The target is an archaeal protein annotated as a microcin J25-processing protein McjB C-terminal domain-containing protein, with this sequence: MPKGDCYKANGRIVMKKMSASDAKNWILCHGVGILQTDGKPFGHAWVENGSRCIDKSNDQDINLPKKLYYQLGNFPVKGYKIYKYTPEQTGLAMVRNKHWGPWDLKPPR

The starting design is a 65-residue minibinder: MSSLEKIAKELLEYLEKKNVKKVFSREEREKIFDALFEMIIKEEKISDELVKILMRIFKKLLEEE

A model of the two together, with the target as the first chain:
């Protein structure tokens, strides 16, 4: 596996905005969606910048309106909240936990 | 003091004396960032002081042009 690179790929994008003038517009999200292929819930990470979602996991170059992105990944799943982190919170969480996530999210098995 | 803490203190001292964007290319800054992350993974415990030092280093390395 490196199918689980979403936390690192998207976390790095947001953390790199720590010193940007528009840092407040960048949010890292951890949440649970439903895989279209097998209908199973899965933990995931993505980026929000204003009304758009960005997802660079698995070398993808996704940049979609938030409504569409949530629809495609079946976000949110009832019973699971979406955890949000600023660029500075992302860096702090990565350093303190010594990994890119998940941190607060308890994804399904 | 852990080896990461010693390295981080020395690196921060160096970076504070330099114009990081002028001394290091974007690719070099990315490599330094990745090297630090690999050291963080291996560190047994990360003190609050080390967290502060690392965050200051990252702010320096991630400055945009």
């Amino acid at each position: 596996m490196p199918k689980g690179d979403c936390y690192k790929a998207n976390g790095r994008i947001v953390m790199k905005k720590m010193s940007a003038s528009d840092a407040k517009n960048w949010i890292l999200c951890h949440g649970v969606g439903i895989l279209q292929t097998d209908g199973k819930p899965f933990g995931h990470a993505w980026v929000e910048n204003g009304s758009r979602c960005i997802d660079k996991s698995n070398d993808q170059d996704i940049n979609l309106p938030k409504k569409l992105y949530y629809q495609l990944g079946n976000f949110p799943v009832k019973g699971y909240k979406i955890y949000k982190y600023t660029p500075e919170q992302t860096g702090l969480a990565m350093v303190r936990n010594k990994h890119w996530g998940p941190w607060d999210l308890k994804p399904p098995r | 003091m852990s080896s990461l803490e010693k390295i981080a203190k020395e690196l921060l001292e160096y970076l504070e004396k330099k114009n990081v964007k002028k001394v290091f290319s974007r690719e070099e800054r990315e490599k330094i960032f990745d090297a630090l992350f690999e050291m963080i993974i291996k560190e047994e415990k990360i003190s609050d002081e080390l967290v502060k030092i690392l965050m200051r280093i990252f702010k320096k390395l991630l400055e945009e042009e």

The site on the target is mostly helical. Met15, Met18, Gly91, Leu92, Met94, Val95 and Trp100 offer a nonpolar surface, accompanied by the charged Arg12, Lys16, Glu88 and Lys98. The binder meets them with helix 2, helix 3 and the loop between the two.

All structures and binding outcomes here come from computational prediction, not from measurement. Each trial mutates the best design so far, called the reference, and is judged against it.

Q: What happens when the starting design takes I40L in helix 2 and F58M in helix 3?

A: Predicted binding is about the same, so the starting design remains the reference. Leucine, like isoleucine, lies against the target's Val95 and Lys98. Methionine keeps the phenylalanine's contacts with target Met15 and Val95, trading Met94 for Gly91. Both mutations preserve nonpolar character, which may be why the pair is tolerated.

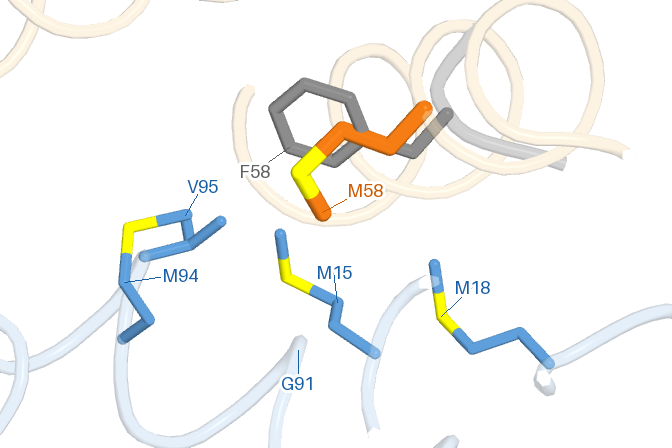
F58M near target Met15, Met18, Gly91, Met94 and Val95, with the old side chain gray, the new one orange and target residues blue. Each close-up shows one of several predicted models, with close polar atoms joined by dashes; the description keeps to bonds found in a majority of the models.

Q: How does F37R, in helix 2, fare?

A: It weakens predicted binding and is dropped. Arginine reaches the same target residues as phenylalanine, Met94 and Trp100, but brings a charge to nonpolar partners, probably at a cost in lost hydration. Elsewhere, binder Glu44 loses its backbone hydrogen bond to target Lys98, and binder Val51 parts from target Val95.

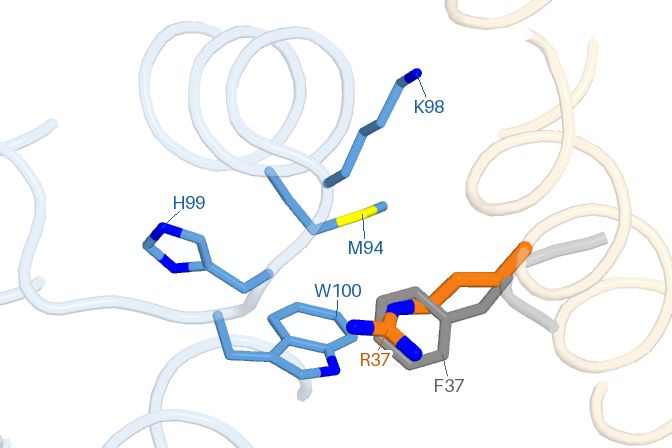
F37R beside the target's Met94, Lys98, His99 and Trp100.

Q: What does E64Q do in the binder's tail?

A: Predicted binding is essentially unchanged, and the reference stands. Glutamate only grazes the target's Ala20, while the neutral glutamine settles against it. That small gain near the end of the chain appears to count for little.

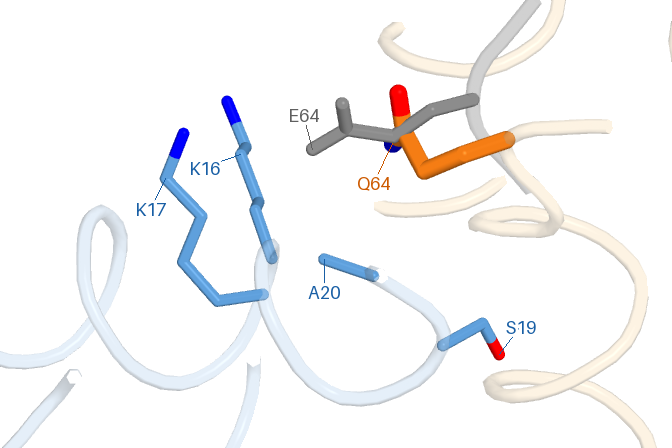
E64Q with target Lys16, Lys17, Ser19 and Ala20.

Q: What comes of pairing D34Y in helix 2 with L62I in helix 3?

A: Predicted binding is far weaker, and neither mutation is kept. In the reference, binder Asp34 forms a salt bridge with target Arg12, and binder Leu62 touches target Lys16 and Met18. The mutant cannot be placed reliably, so its contacts are unknown. Tyrosine cannot make that salt bridge, a plausible cause, but the trial does not separate the two mutations.

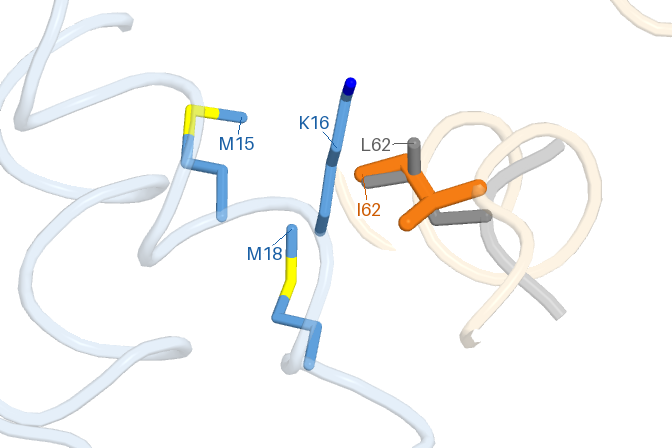
L62I near the target's Met15, Lys16 and Met18.

Q: What is the effect of F58I in helix 3?

A: Predicted binding is stronger, and this design becomes the reference. Phenylalanine touches target Met15, Met94 and Val95, whereas isoleucine rests against Met18. Binder Phe33 now reaches target Met94 and binder Leu54 reaches target Val95, although binder Lys59 loses a backbone hydrogen bond to target Ser19. A compact, branched side chain may let its neighbours settle in a way that the ring, or the longer methionine tried earlier, does not.

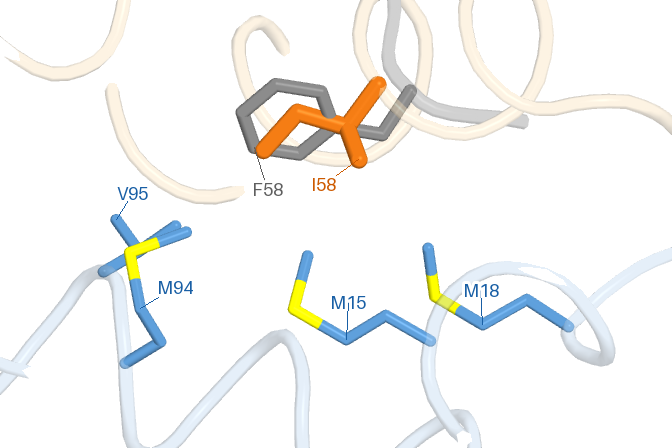
F58I among target Met15, Met18, Met94 and Val95.

Q: With Ile58 in place, what does I40Y do in helix 2?

A: It makes predicted binding much weaker, so isoleucine stays. Tyrosine gives up the contact with target Lys98 to lean on Val95 and hydrogen bond to its backbone. Meanwhile, binder Phe37 loses target Trp100, and binder Leu62 loses target Met15. The bulky ring seems to disturb the wider fit by more than a new hydrogen bond can repay.

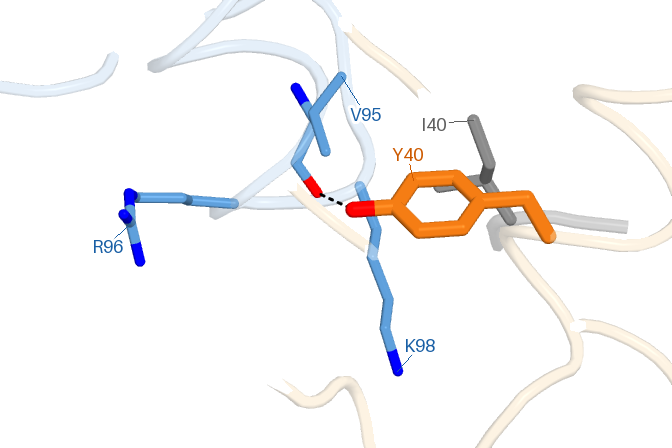
I40Y beside the target's Val95, Arg96 and Lys98.

Q: How do K59W and L62E, both in helix 3, work out?

A: The pair gives weaker predicted binding and is set aside. Tryptophan keeps the contact with target Met18 and adds Ser19, but forfeits lysine's salt bridge to Glu88. Glutamate at 62 still touches target Lys16 and gains a backbone hydrogen bond to Ser19, while losing leucine's contact with Met15. Either the missing charge pair or the reduced nonpolar contact could be responsible.

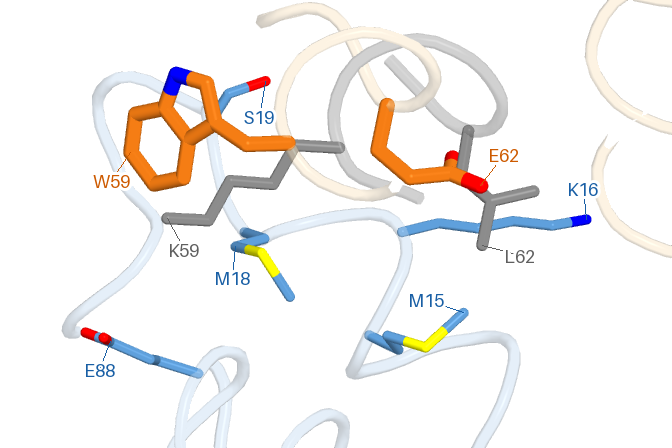
K59W and L62E with target Met15, Lys16, Met18, Ser19 and Glu88.

Q: What about E43G in the connecting loop, together with V51Y in helix 3?

A: Predicted binding becomes far weaker, and the reference is retained. Beforehand, binder Glu43 makes a backbone hydrogen bond to target Lys98, and binder Val51 sits against target Val95. Afterwards, there is no trustworthy arrangement of the complex to inspect. Glycine might loosen the loop, or tyrosine might crowd a space suited to valine, but both ideas are conjecture.

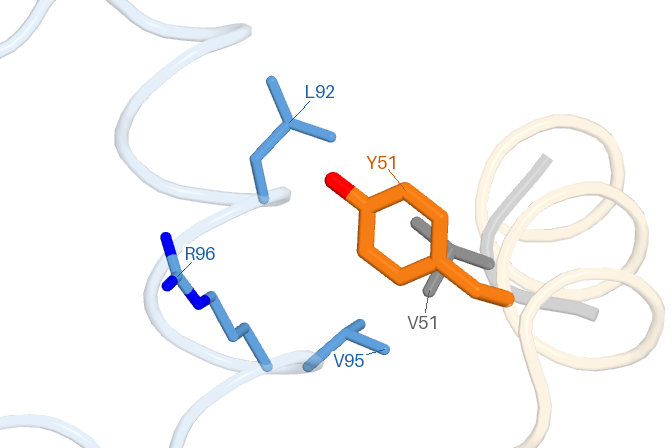
V51Y near the target's Leu92, Val95 and Arg96.

Q: How does the design respond to F37M in helix 2?

A: Predicted binding strengthens, and Met37 joins Ile58 in the reference. Methionine holds the ring's contacts with target Met94 and Trp100 and extends to Met15. Binder Ile40 and Ile41 also reach target Met94, although binder Phe33 leaves it and binder Glu30 loses its salt bridge to target Arg12. Set beside the arginine result, this suggests that flexibility helps here provided the side chain is nonpolar.

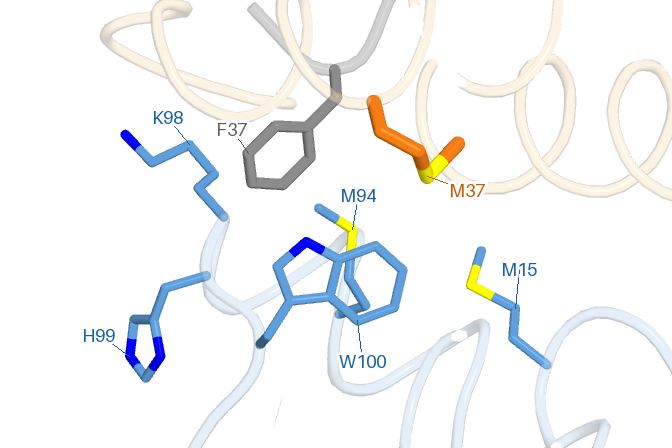
F37M among target Met15, Met94, Lys98, His99 and Trp100.

Q: What follows from E30L in helix 2?

A: There is no real change in predicted binding, and glutamate is kept. Its salt bridge with target Lys16 gives way to a nonpolar contact with the same residue. Lysine has a hydrocarbon stem as well as a charged tip, so one interaction may substitute for the other.

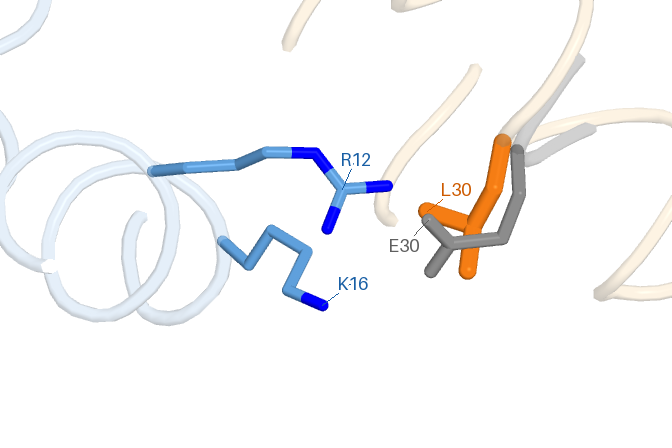
E30L beside the target's Arg12 and Lys16.

Q: Where does L54V, in helix 3, leave the design?

A: Predicted binding stays level, so the mutation is not adopted. The shorter valine still reaches target Val95, as leucine does. Shifts elsewhere may cancel out: binder Phe33 gains target Trp100, for example, while binder Ile58 loses a contact with target Met15 that it has in the current reference.

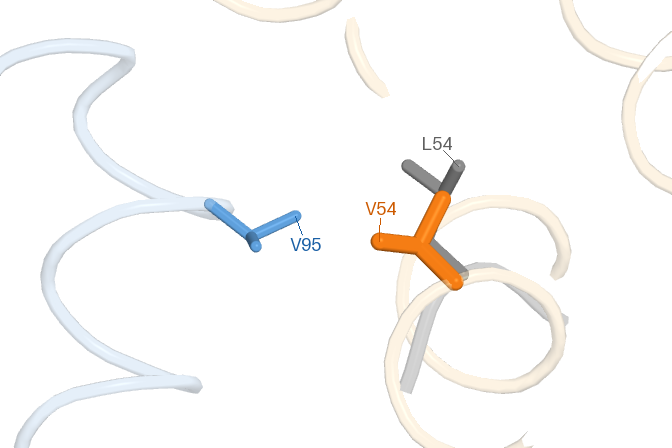
L54V next to target Val95.

Q: What does K45R do in the connecting loop?

A: It leaves predicted binding much as it is, and lysine stays. Both side chains are positively charged and only brush the target's Lys98, so the swap changes little at the interface.

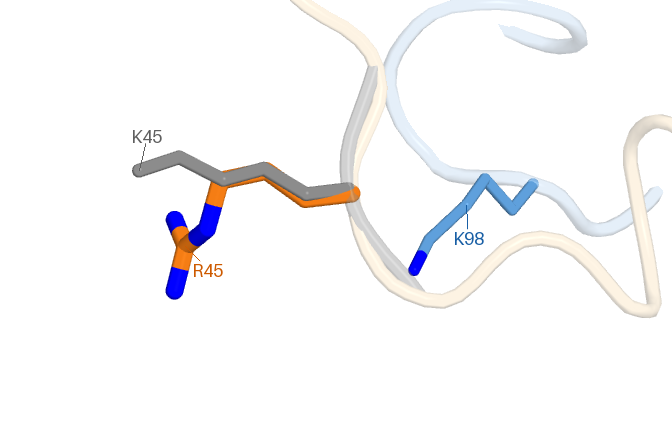
K45R near the target's Lys98.

Q: How does E38D, in helix 2, turn out?

A: Predicted binding is comparable, and the reference holds. Glutamate makes only glancing contact with target Lys8, and the shorter aspartate has no consistent partner. There was apparently little to lose.

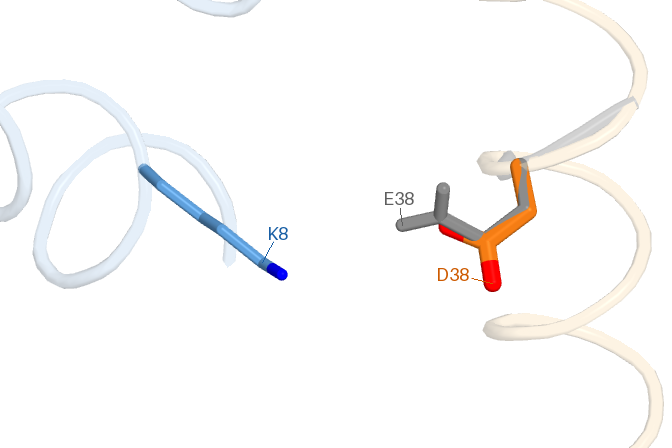
E38D shown with target Lys8.

Q: What is the result of M55Q in helix 3?

A: Much weaker predicted binding follows, and methionine is retained. It lies across the target's Met18, Gly91 and Leu92. Glutamine keeps the last two and hydrogen bonds to the backbone of target Glu88, but loses Met18. Because the side chains are similar in size, polarity is the likely problem: an amide must shed water to occupy this patch, and the new bond may not cover the cost.

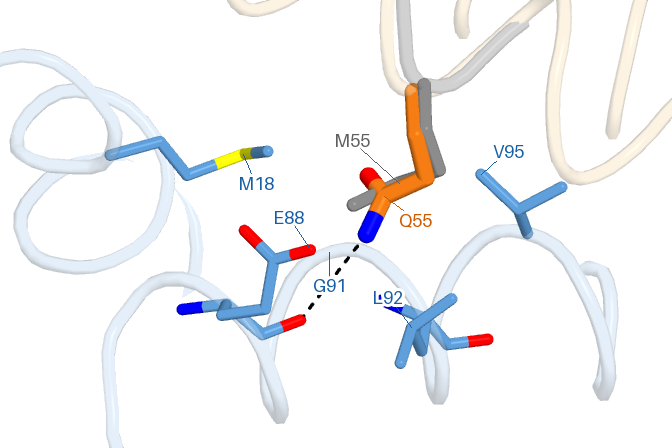
M55Q among the target's Met18, Glu88, Gly91, Leu92 and Val95.

Q: What happens with K18N, in a binder loop, plus L62V in helix 3?

A: Together they give stronger predicted binding, and both enter the reference. Binder position 18 has no lasting contact with the target before or after, and valine touches target Lys16 just as leucine does. Elsewhere, binder Met55 gains target Glu88, and binder Glu64 hydrogen bonds to the backbone of target Ser21 while nearing the like-charged Asp22. These contacts do not clearly explain the gain, and neither mutation can be credited alone.

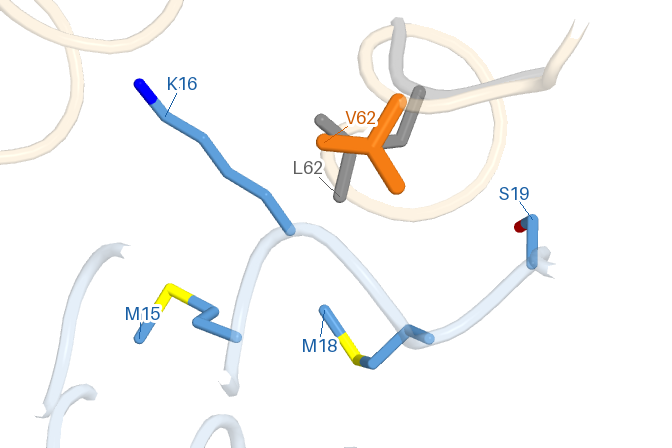
L62V beside target Met15, Lys16, Met18 and Ser19.

Q: At that same helix 3 position, what does V62K do?

A: Predicted binding is weaker, so valine stays. Lysine keeps the contact with target Lys16 and adds Met15, but helix 2 loses its hold on both. Binder Glu30 and Phe33 let go of target Lys16, and binder Met37 lets go of target Met15. A long, positive side chain may compete for that space, and it also sits beside a like charge.

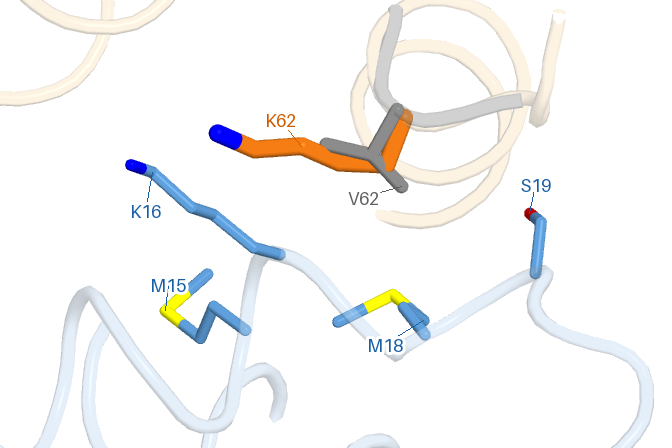
V62K with the target's Met15, Lys16, Met18 and Ser19.

Q: How do F33L in helix 2 and V51I in helix 3 fare together?

A: They weaken predicted binding and are not carried forward. Leucine retains target Met15 and Lys16 but misses Trp100, which phenylalanine reaches. Isoleucine retains target Val95 but loses valine's contact with Arg96. Both swaps stay nonpolar, so shape probably matters, though the loss cannot be assigned to one position.

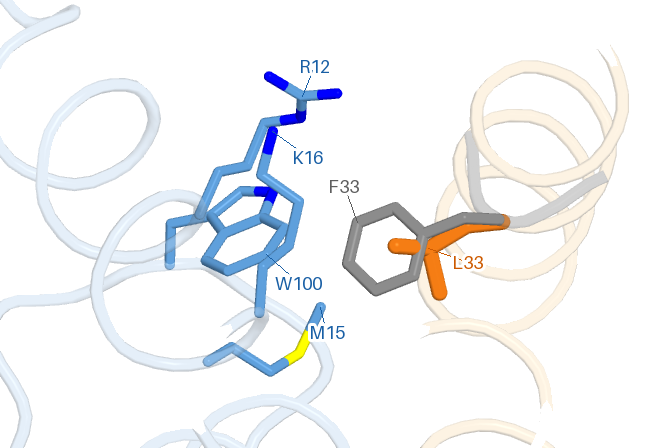
F33L near target Arg12, Met15, Lys16 and Trp100.

Q: What is the effect of E30Y in helix 2?

A: Predicted binding hardly moves, and the reference is unchanged. Glutamate here forms salt bridges with target Arg12 and Lys16, while tyrosine simply lies against Lys16. As with leucine, the result suggests that a charge at this position is dispensable.

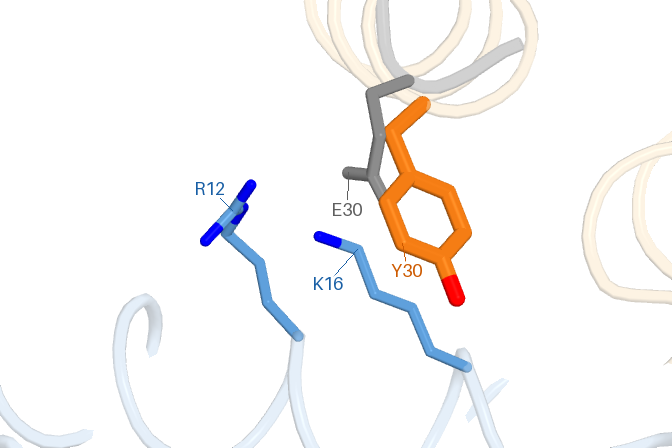
E30Y beside the target's Arg12 and Lys16.

The best design overall carries K18N, F37M, F58I and L62V. Its predicted binding is far stronger than that of the starting design, and its interface is modelled with confidence.

Its sequence is: MSSLEKIAKELLEYLEKNNVKKVFSREEREKIFDALMEMIIKEEKISDELVKILMRIIKKLVEEE

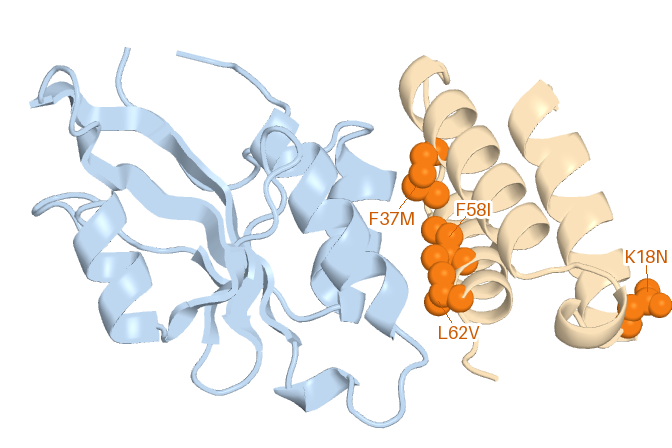
The whole final complex, with the target pale blue, the binder pale orange and side chains that differ from the start as orange spheres.

For this target, the predictions favor a nonpolar binder face of moderately sized side chains. The clearest evidence is for a flexible methionine at 37 against target Met15, Met94 and Trp100, a compact isoleucine at 58 against target Met15 and Met18, and a methionine at 55 across target Met18, Gly91 and Leu92. Position 40 suits an aliphatic residue, and 62 appears to suit a small nonpolar one such as valine.

Support for keeping the binder's Phe33 and Val51 comes only from paired mutations. The same caution applies to the salt bridges from binder Asp34 to target Arg12 and from binder Lys59 to target Glu88, and to binder Glu43 in the loop beside target Lys98. Binder positions 30, 38, 45, 54 and 64 tolerate the substitutions tried, most of them conservative.

The changes to avoid, according to the predictions, are a positive charge at 37 or 62, a polar amide at 55 and a bulky ring at 40. They favor keeping a close nonpolar fit over the target's methionines and Val95, even when giving up part of that fit would buy a new hydrogen bond.